Target, a Y3-like glycan binding domain protein from Sordariomycetes: MRSFACLLAGLTLVLGKCHTSGAEWATQRTFALTKAREVCELKFSINRWSAGEALGACYNLDSTKKVDLVLERISTGDDEREISVDECFDGFQKEINGCDQGGVSSYTNWKYSGDANAGQCNADN

Starting binder, a 125-residue nanobody: QVQLVESGGGSVQAGGSLRLSCVASGDISSIFAFGWFRQAPGKEREGVAALKTDNGLTYYADSVKGRFTVSLDNAKNTVYLQMNSLKPEDTALYYCAAGLNPLWSTRRVDYYDYWGQGTQVTVSA

Here is the predicted structure of the unmutated complex.
Amino acid sequence: MRSFACLLAGLTLVLGKCHTSGAEWATQRTFALTKAREVCELKFSINRWSAGEALGACYNLDSTKKVDLVLERISTGDDEREISVDECFDGFQKEINGCDQGGVSSYTNWKYSGDANAGQCNADN
Amino acid sequence: QVQLVESGGGSVQAGGSLRLSCVASGDISSIFAFGWFRQAPGKEREGVAALKTDNGLTYYADSVKGRFTVSLDNAKNTVYLQMNSLKPEDTALYYCAAGLNPLWSTRRVDYYDYWGQGTQVTVSA
């Protein structure tokens, strides 16, 4: 009888890291999760994704903090891919819930960045 | 009201390099992202690279990764596209674009509000 416990590790996470600087979610974690679901529903899940394509969104969390959400298709090929709302949100919620300052994780097809930053979404003042 | 003026296009042999410049003027403090796009004859305009103005992070289409570099000089309000290892397939009219919306894309033209006139790049075999 053989056990293949290592099979699951090879198919899911490729690389993940929490940020160690920047702003913390603090009291705004739930609001960041709300925005991650919203952008998944309205933008990311309705898109057909070419290899290497990235889309990002910024939302103000309060007067001093913002969230940057980036989804990238990292798998190669000529095809276009779709992502369900549930898979999209699950990737972002892992960064938001699992990392106090946000994080970045790569999987087989998708790379998720959910990042808490100081400031506002406008470029300058 | 933002004006974008590209320069630096020209003809070069395969393997060569060119550096495009895009000078931004007007209400530039509200620009969230710059993008570089290109359009070959008979083809649709395609995204090449994007740069977020608030943190300088850059993103590239798969076809140019490792060969092209986008950068911003805030003092000159100038966005650059350094193109190395040029191939005949890179021949196109190159456009600089600016978006005011805190949504951005490496691919989608509809995320960008202002466009330059374009500068021609021709790469001969």

The site centered on a target strand running from Gly52 to Tyr59. In the binder's CDR3, Pro102, Trp104 and Thr106 formed backbone hydrogen bonds with this strand, while Arg107 and Arg108 formed salt bridges with target Glu53. Numbering is sequential along each chain, and residues are the binder's unless assigned to the target. All structures and outcomes were computed, and none was confirmed by experiment.

## Mutant 1: positions 32, 53, 106 and 111

The variant with asparagine in place of Phe32, valine in place of Thr53, leucine in place of Thr106 and aspartate in place of Tyr111 was predicted to bind far worse and was dropped. No reliable pose emerged. Phe32 had packed against target Cys58 and Cys121, and Thr106 against target Ala54, so disrupting either could have contributed.

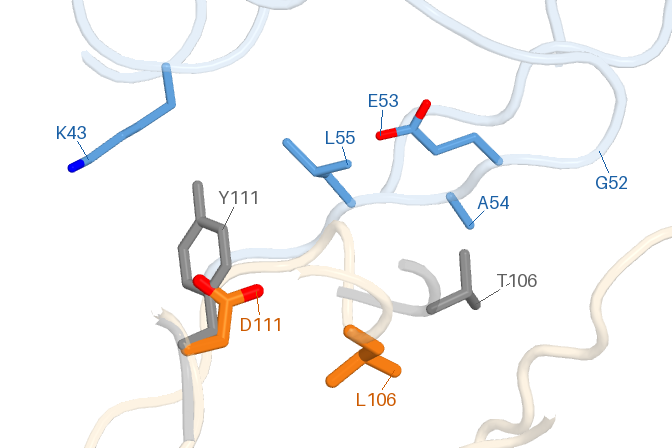
Leucine at 106 and aspartate at 111 overlaid on the incumbent's pose near target Lys43, Ala54 and Leu55, with old side chains gray, new ones orange and target residues blue. These views use one predicted model apiece and draw its polar contacts as dashes; a bond that most other predictions lack is treated as absent in the text.

## Mutant 2: positions 103 and 104

Glutamine in place of Leu103 with leucine in place of Trp104 probably meant a large loss in predicted affinity. Leu103 had contacted target Lys43 and Ala57, and Trp104 had covered target Ala54 through Gly56 and Val70. The binder could no longer be placed reliably, perhaps because CDR3 offered less hydrophobic surface.

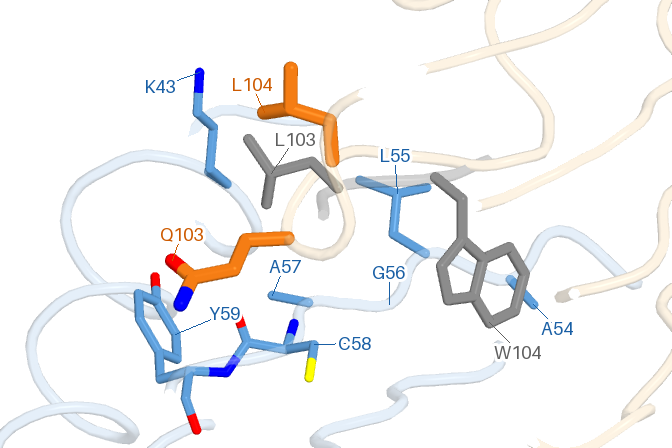
Glutamine at 103 and leucine at 104 overlaid on the incumbent's pose beside target Lys43 and Ala54 through Tyr59.

## Mutant 3: position 54

With phenylalanine in place of Asp54, the modeled interface was plausibly far less stable. This CDR2 aspartate had formed a salt bridge with target Lys66, despite lying near target Asp68. The pose became uncertain, suggesting that this design needed the charge or could not accommodate the ring.

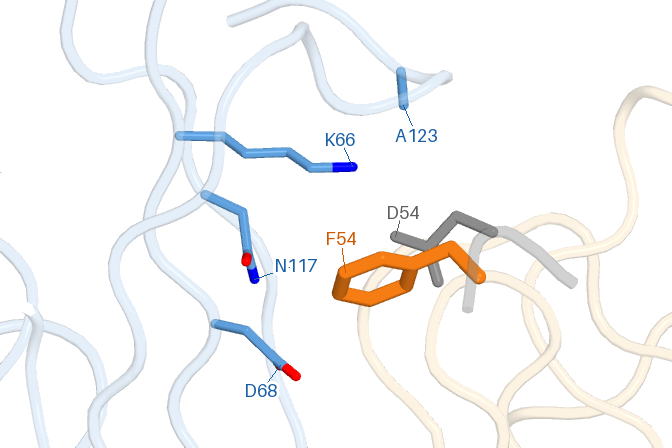
Phenylalanine in place of Asp54, with target Lys66 and Asp68.

## Mutant 4: positions 103 and 105

When tyrosine in place of Leu103 and aspartate in place of Ser105 were modeled, the complex was strongly destabilized and lacked a dependable pose. Tyrosine may have crowded target Lys43 and Ala57, or a charge may have been unwelcome where serine had rested on the hydrophobic target Leu55.

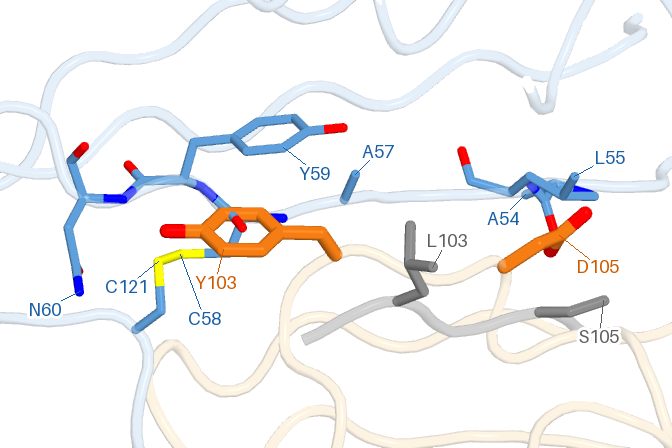
Tyrosine at 103 and aspartate at 105 overlaid on the incumbent's pose near target Leu55 and Ala57.

## Mutant 5: positions 31, 54, 102 and 104

The variant with valine in place of Ile31, glutamate in place of Asp54, isoleucine in place of Pro102 and phenylalanine in place of Trp104 was predicted to bind worse and was discarded. The backbone bonds at 102 and 104 and the salt bridge to target Lys66 survived. However, residue 102 stopped packing against target Cys58, residue 104 against target Ala54, and Ser105 against target Leu55. Thinner packing may have outweighed a new bond from Ser30 to target Asn122.

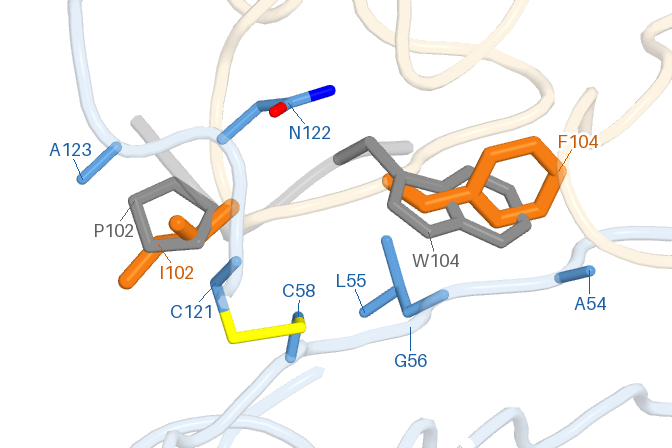
Isoleucine at 102 and phenylalanine at 104, with target Ala54, Leu55, Gly56 and Cys58.

## Mutant 6: position 103

Methionine in place of Leu103 probably brought a gain in predicted affinity, and this mutant became the incumbent. Methionine kept the contacts with target Lys43 and Ala57. Elsewhere, Tyr111 settled against target Leu55, and Arg107 lost its bond to target Arg48. The flexible, unbranched side chain may have fitted better, although the contacts gave no clear explanation.

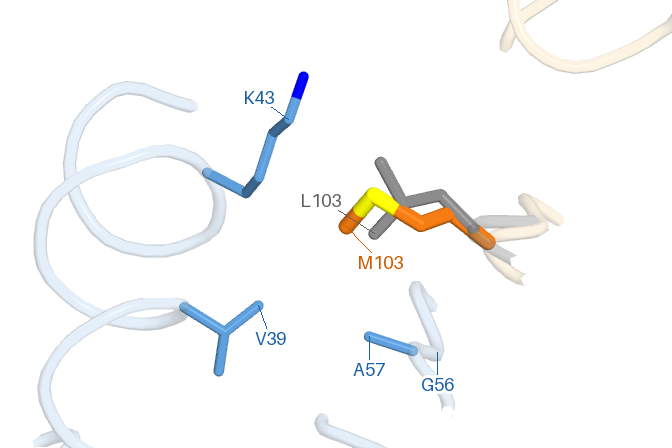
Methionine in place of Leu103, with target Val39, Lys43 and Ala57.

## Mutant 7: positions 29, 32, 54 and 105

With threonine in place of Ser29, leucine in place of Phe32, glycine in place of Asp54 and asparagine in place of Ser105, the computed interface was plausibly much less stable. No trustworthy pose remained. Removing the ring against target Cys58 or the charge facing target Lys66 could have mattered, but the effects were inseparable.

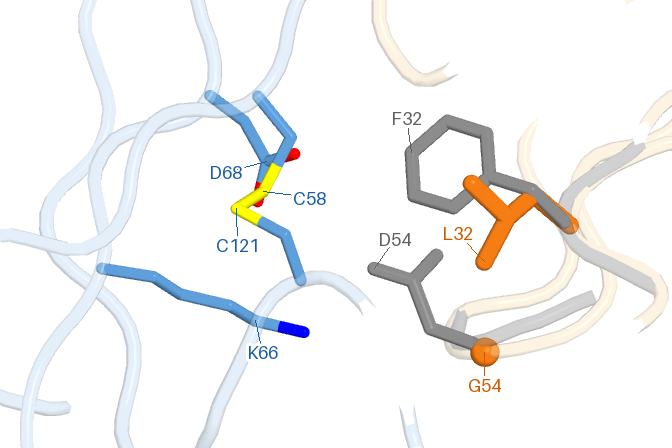
Leucine at 32 and glycine at 54 overlaid on the incumbent's pose near target Cys58, Lys66, Asp68 and Cys121.

## Mutant 8: position 106

When glycine in place of Thr106 was modeled, the complex was greatly destabilized, and its arrangement became uncertain. Threonine had held target Ala54 through packing and through both backbone and side-chain hydrogen bonds. Glycine could offer only the backbone bond, and its flexibility may have loosened the strand pairing.

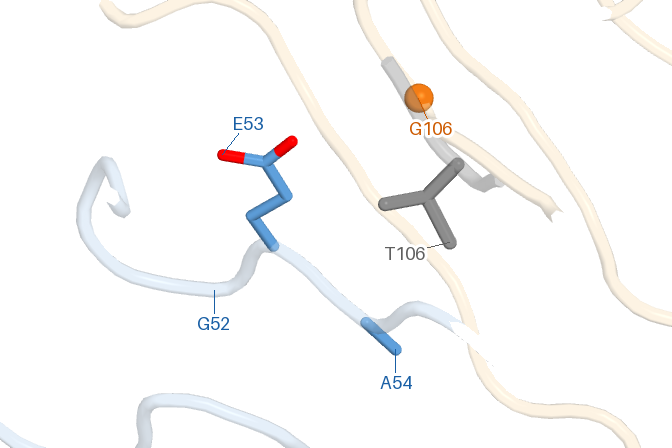
Glycine in place of Thr106, with target Gly52, Glu53 and Ala54.

## Mutant 9: positions 32, 53, 100 and 101

The variant with tyrosine in place of Phe32, proline in place of Thr53, threonine in place of Leu100 and serine in place of Asn101 was predicted to bind far better and became the incumbent. In CDR1, Tyr32 stayed against target Cys58 and added packing with target Asn122 and a hydrogen bond to its backbone. Pro102 reached target Ala123 and Asn125, while the salt bridges of Lys52 and Asp54 disappeared, showing them to be dispensable here. The new hydroxyl was a plausible contributor, but the other substitutions, which made no persistent contacts, could have reshaped the loops.

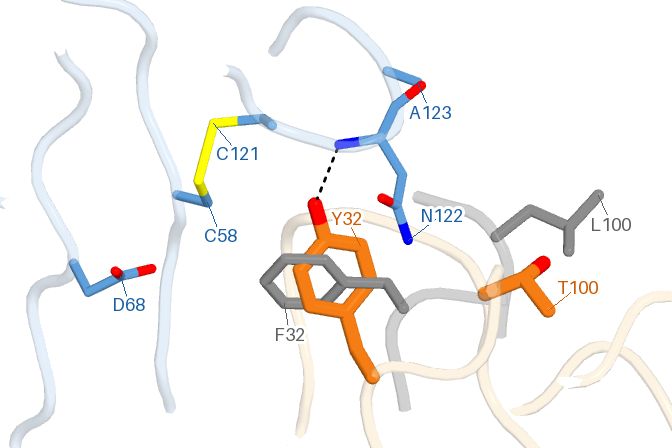
Tyrosine at 32 and threonine at 100, with target Cys58, Cys121 and Asn122.

## Mutant 10: position 110

Serine in place of Asp110 probably made no real difference to predicted affinity, and the incumbent was retained. Neither side chain at this CDR3 position engaged the target consistently, which likely explained the tolerance.

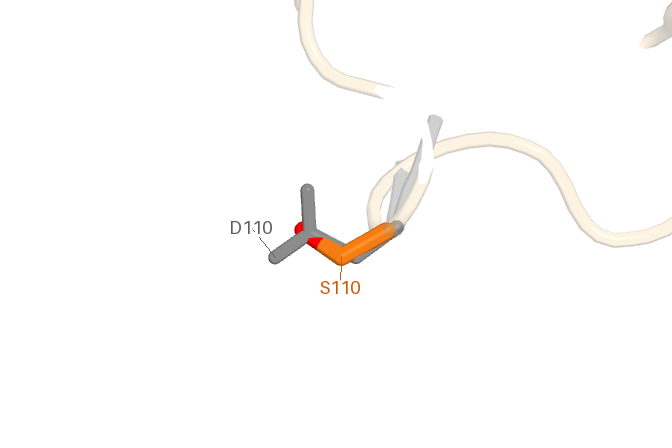
Serine in place of Asp110, with no target residue near enough to draw.

## Mutant 11: positions 52 and 109

With alanine in place of Lys52 and proline in place of Val109, the modeled interface was plausibly more stable, and both substitutions were carried forward. Neither position made lasting target contact before or after. Pro102 regained packing with target Cys58 and Arg107 its bond to target Arg48, while Tyr59 changed partners and Thr106 lost packing. The benefit was presumably indirect, perhaps from a stiffer CDR3 or the removal of an unpaired CDR2 charge.

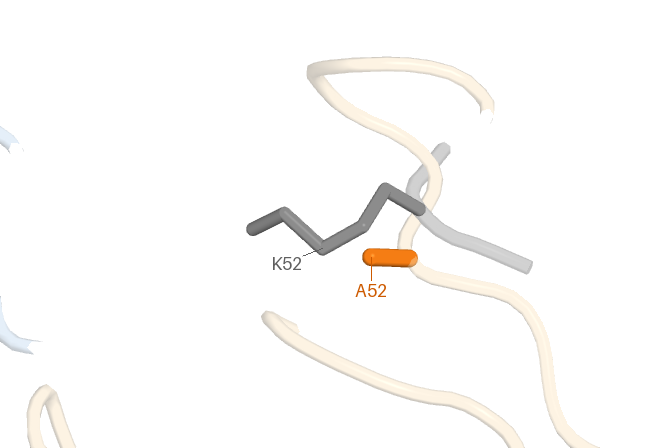
Alanine in place of Lys52, with no target residue near enough to draw.

## Mutant 12: position 105

When valine in place of Ser105 was modeled, the complex was severely destabilized and had no well-defined pose. Serine had lain against target Leu55, seemingly a good partner for valine. The result suggested that a branched side chain did not fit, or that the hydroxyl supported the loop's shape.

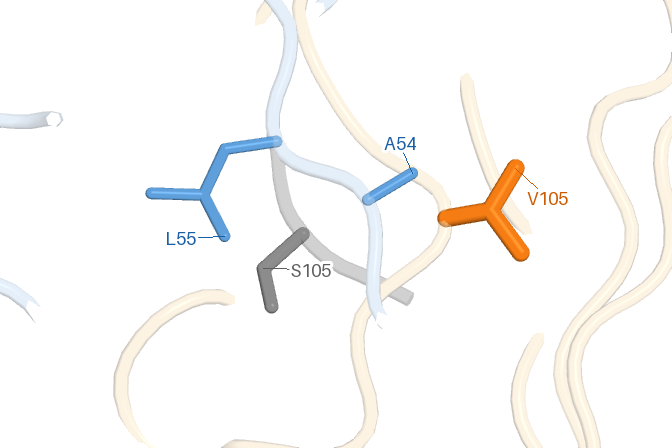
Valine at 105 overlaid on the incumbent's pose beside target Ala54 and Leu55.

## Mutant 13: positions 29, 30, 57 and 102

The variant with asparagine in place of Ser29, alanine in place of Ser30, phenylalanine in place of Leu57 and serine in place of Pro102 was expected to bind far worse and was rejected. Residue 30 lost its hold on target Asn122. Ser102 still bonded to target Cys58 but lacked proline's packing with target Ala123 and Asn125. Weaker contact with this terminal loop may have outweighed Phe57's new packing against target Val70.

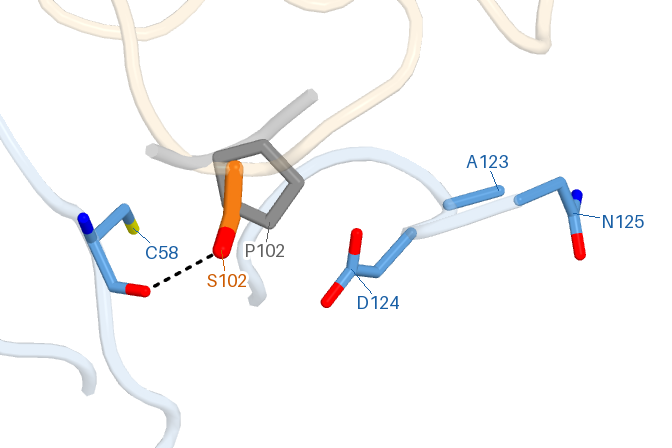
Serine in place of Pro102, with target Cys58 and Ala123 through Asn125.

## Mutant 14: positions 53, 100, 103 and 106

Threonine in place of Pro53, leucine in place of both Thr100 and Met103, and isoleucine in place of Thr106 probably caused a large loss in predicted affinity. The pose was unresolved. Met103 had by then contacted target Val39, Lys43, Ala57 and Asn125, and isoleucine lacked the hydroxyl that had bonded to target Ala54. The substitution at 106, the three reversions, or both could have been responsible.

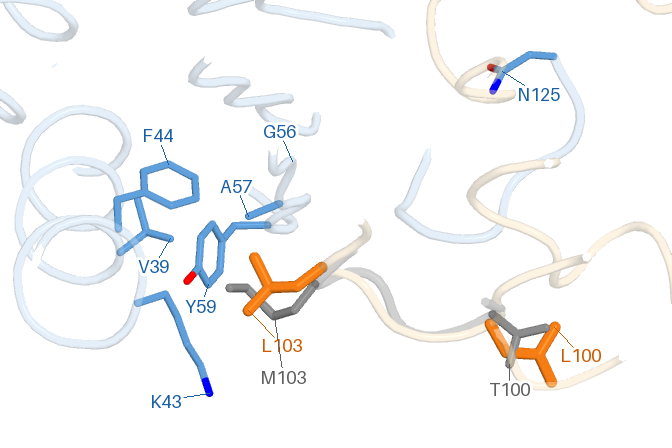
Leucines at 100 and 103, with target Val39, Lys43, Ala57 and Asn125.

## Mutant 15: positions 30, 32, 57 and 111

With glycine in place of Ser30, lysine in place of Tyr32, aspartate in place of Leu57 and histidine in place of Tyr111, the computed interface was plausibly far less stable. The binder shifted, and residues 30 and 32 both released target Asn122. Lys32 bonded to the backbone of target Gln120 and Cys121 but sat near target Lys66, where repulsion may have added to the cost.

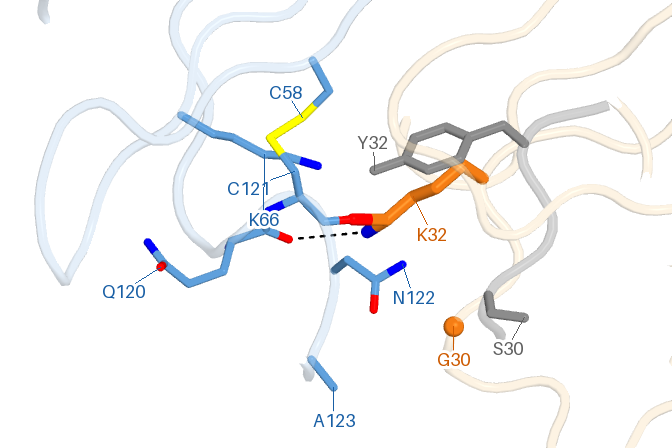
Glycine at 30 and lysine at 32, with target Lys66, Gln120, Cys121 and Asn122.

## Final design and target preferences

Mutant 11 was the best overall and was predicted to bind far better than the start. It carried Tyr32, Ala52, Pro53, Thr100, Ser101, Met103 and Pro109.

Final sequence: QVQLVESGGGSVQAGGSLRLSCVASGDISSIYAFGWFRQAPGKEREGVAALAPDNGLTYYADSVKGRFTVSLDNAKNTVYLQMNSLKPEDTALYYCAAGTSPMWSTRRPDYYDYWGQGTQVTVSA

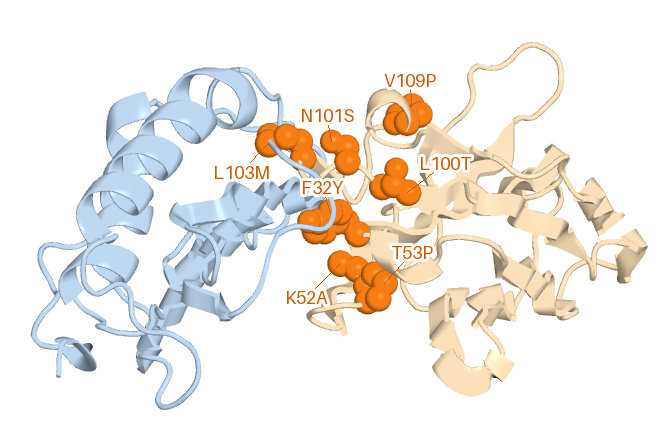
The final complex, with the target pale blue, the binder pale orange and side chains differing from the start as orange spheres.

The predictions favored a CDR3 whose backbone paired with target Ala54, Gly56 and Cys58. Single substitutions supported flexible, hydrophobic methionine at 103, small serine at 105 and hydrogen-bonding threonine at 106. Combined substitutions gave less direct support for proline at 102, a large aromatic at 104, and Ser30 and Tyr32 against target Asn122. Arg107 and Arg108 complemented the acidic target Glu53 but were never varied.

The predictions disfavored valine at 105, glycine at 106 and, in the starting design, phenylalanine at 54. Combinations that removed the aromatic ring at 32, shrank Trp104 or loosened contact with the target's terminal loop also fared poorly.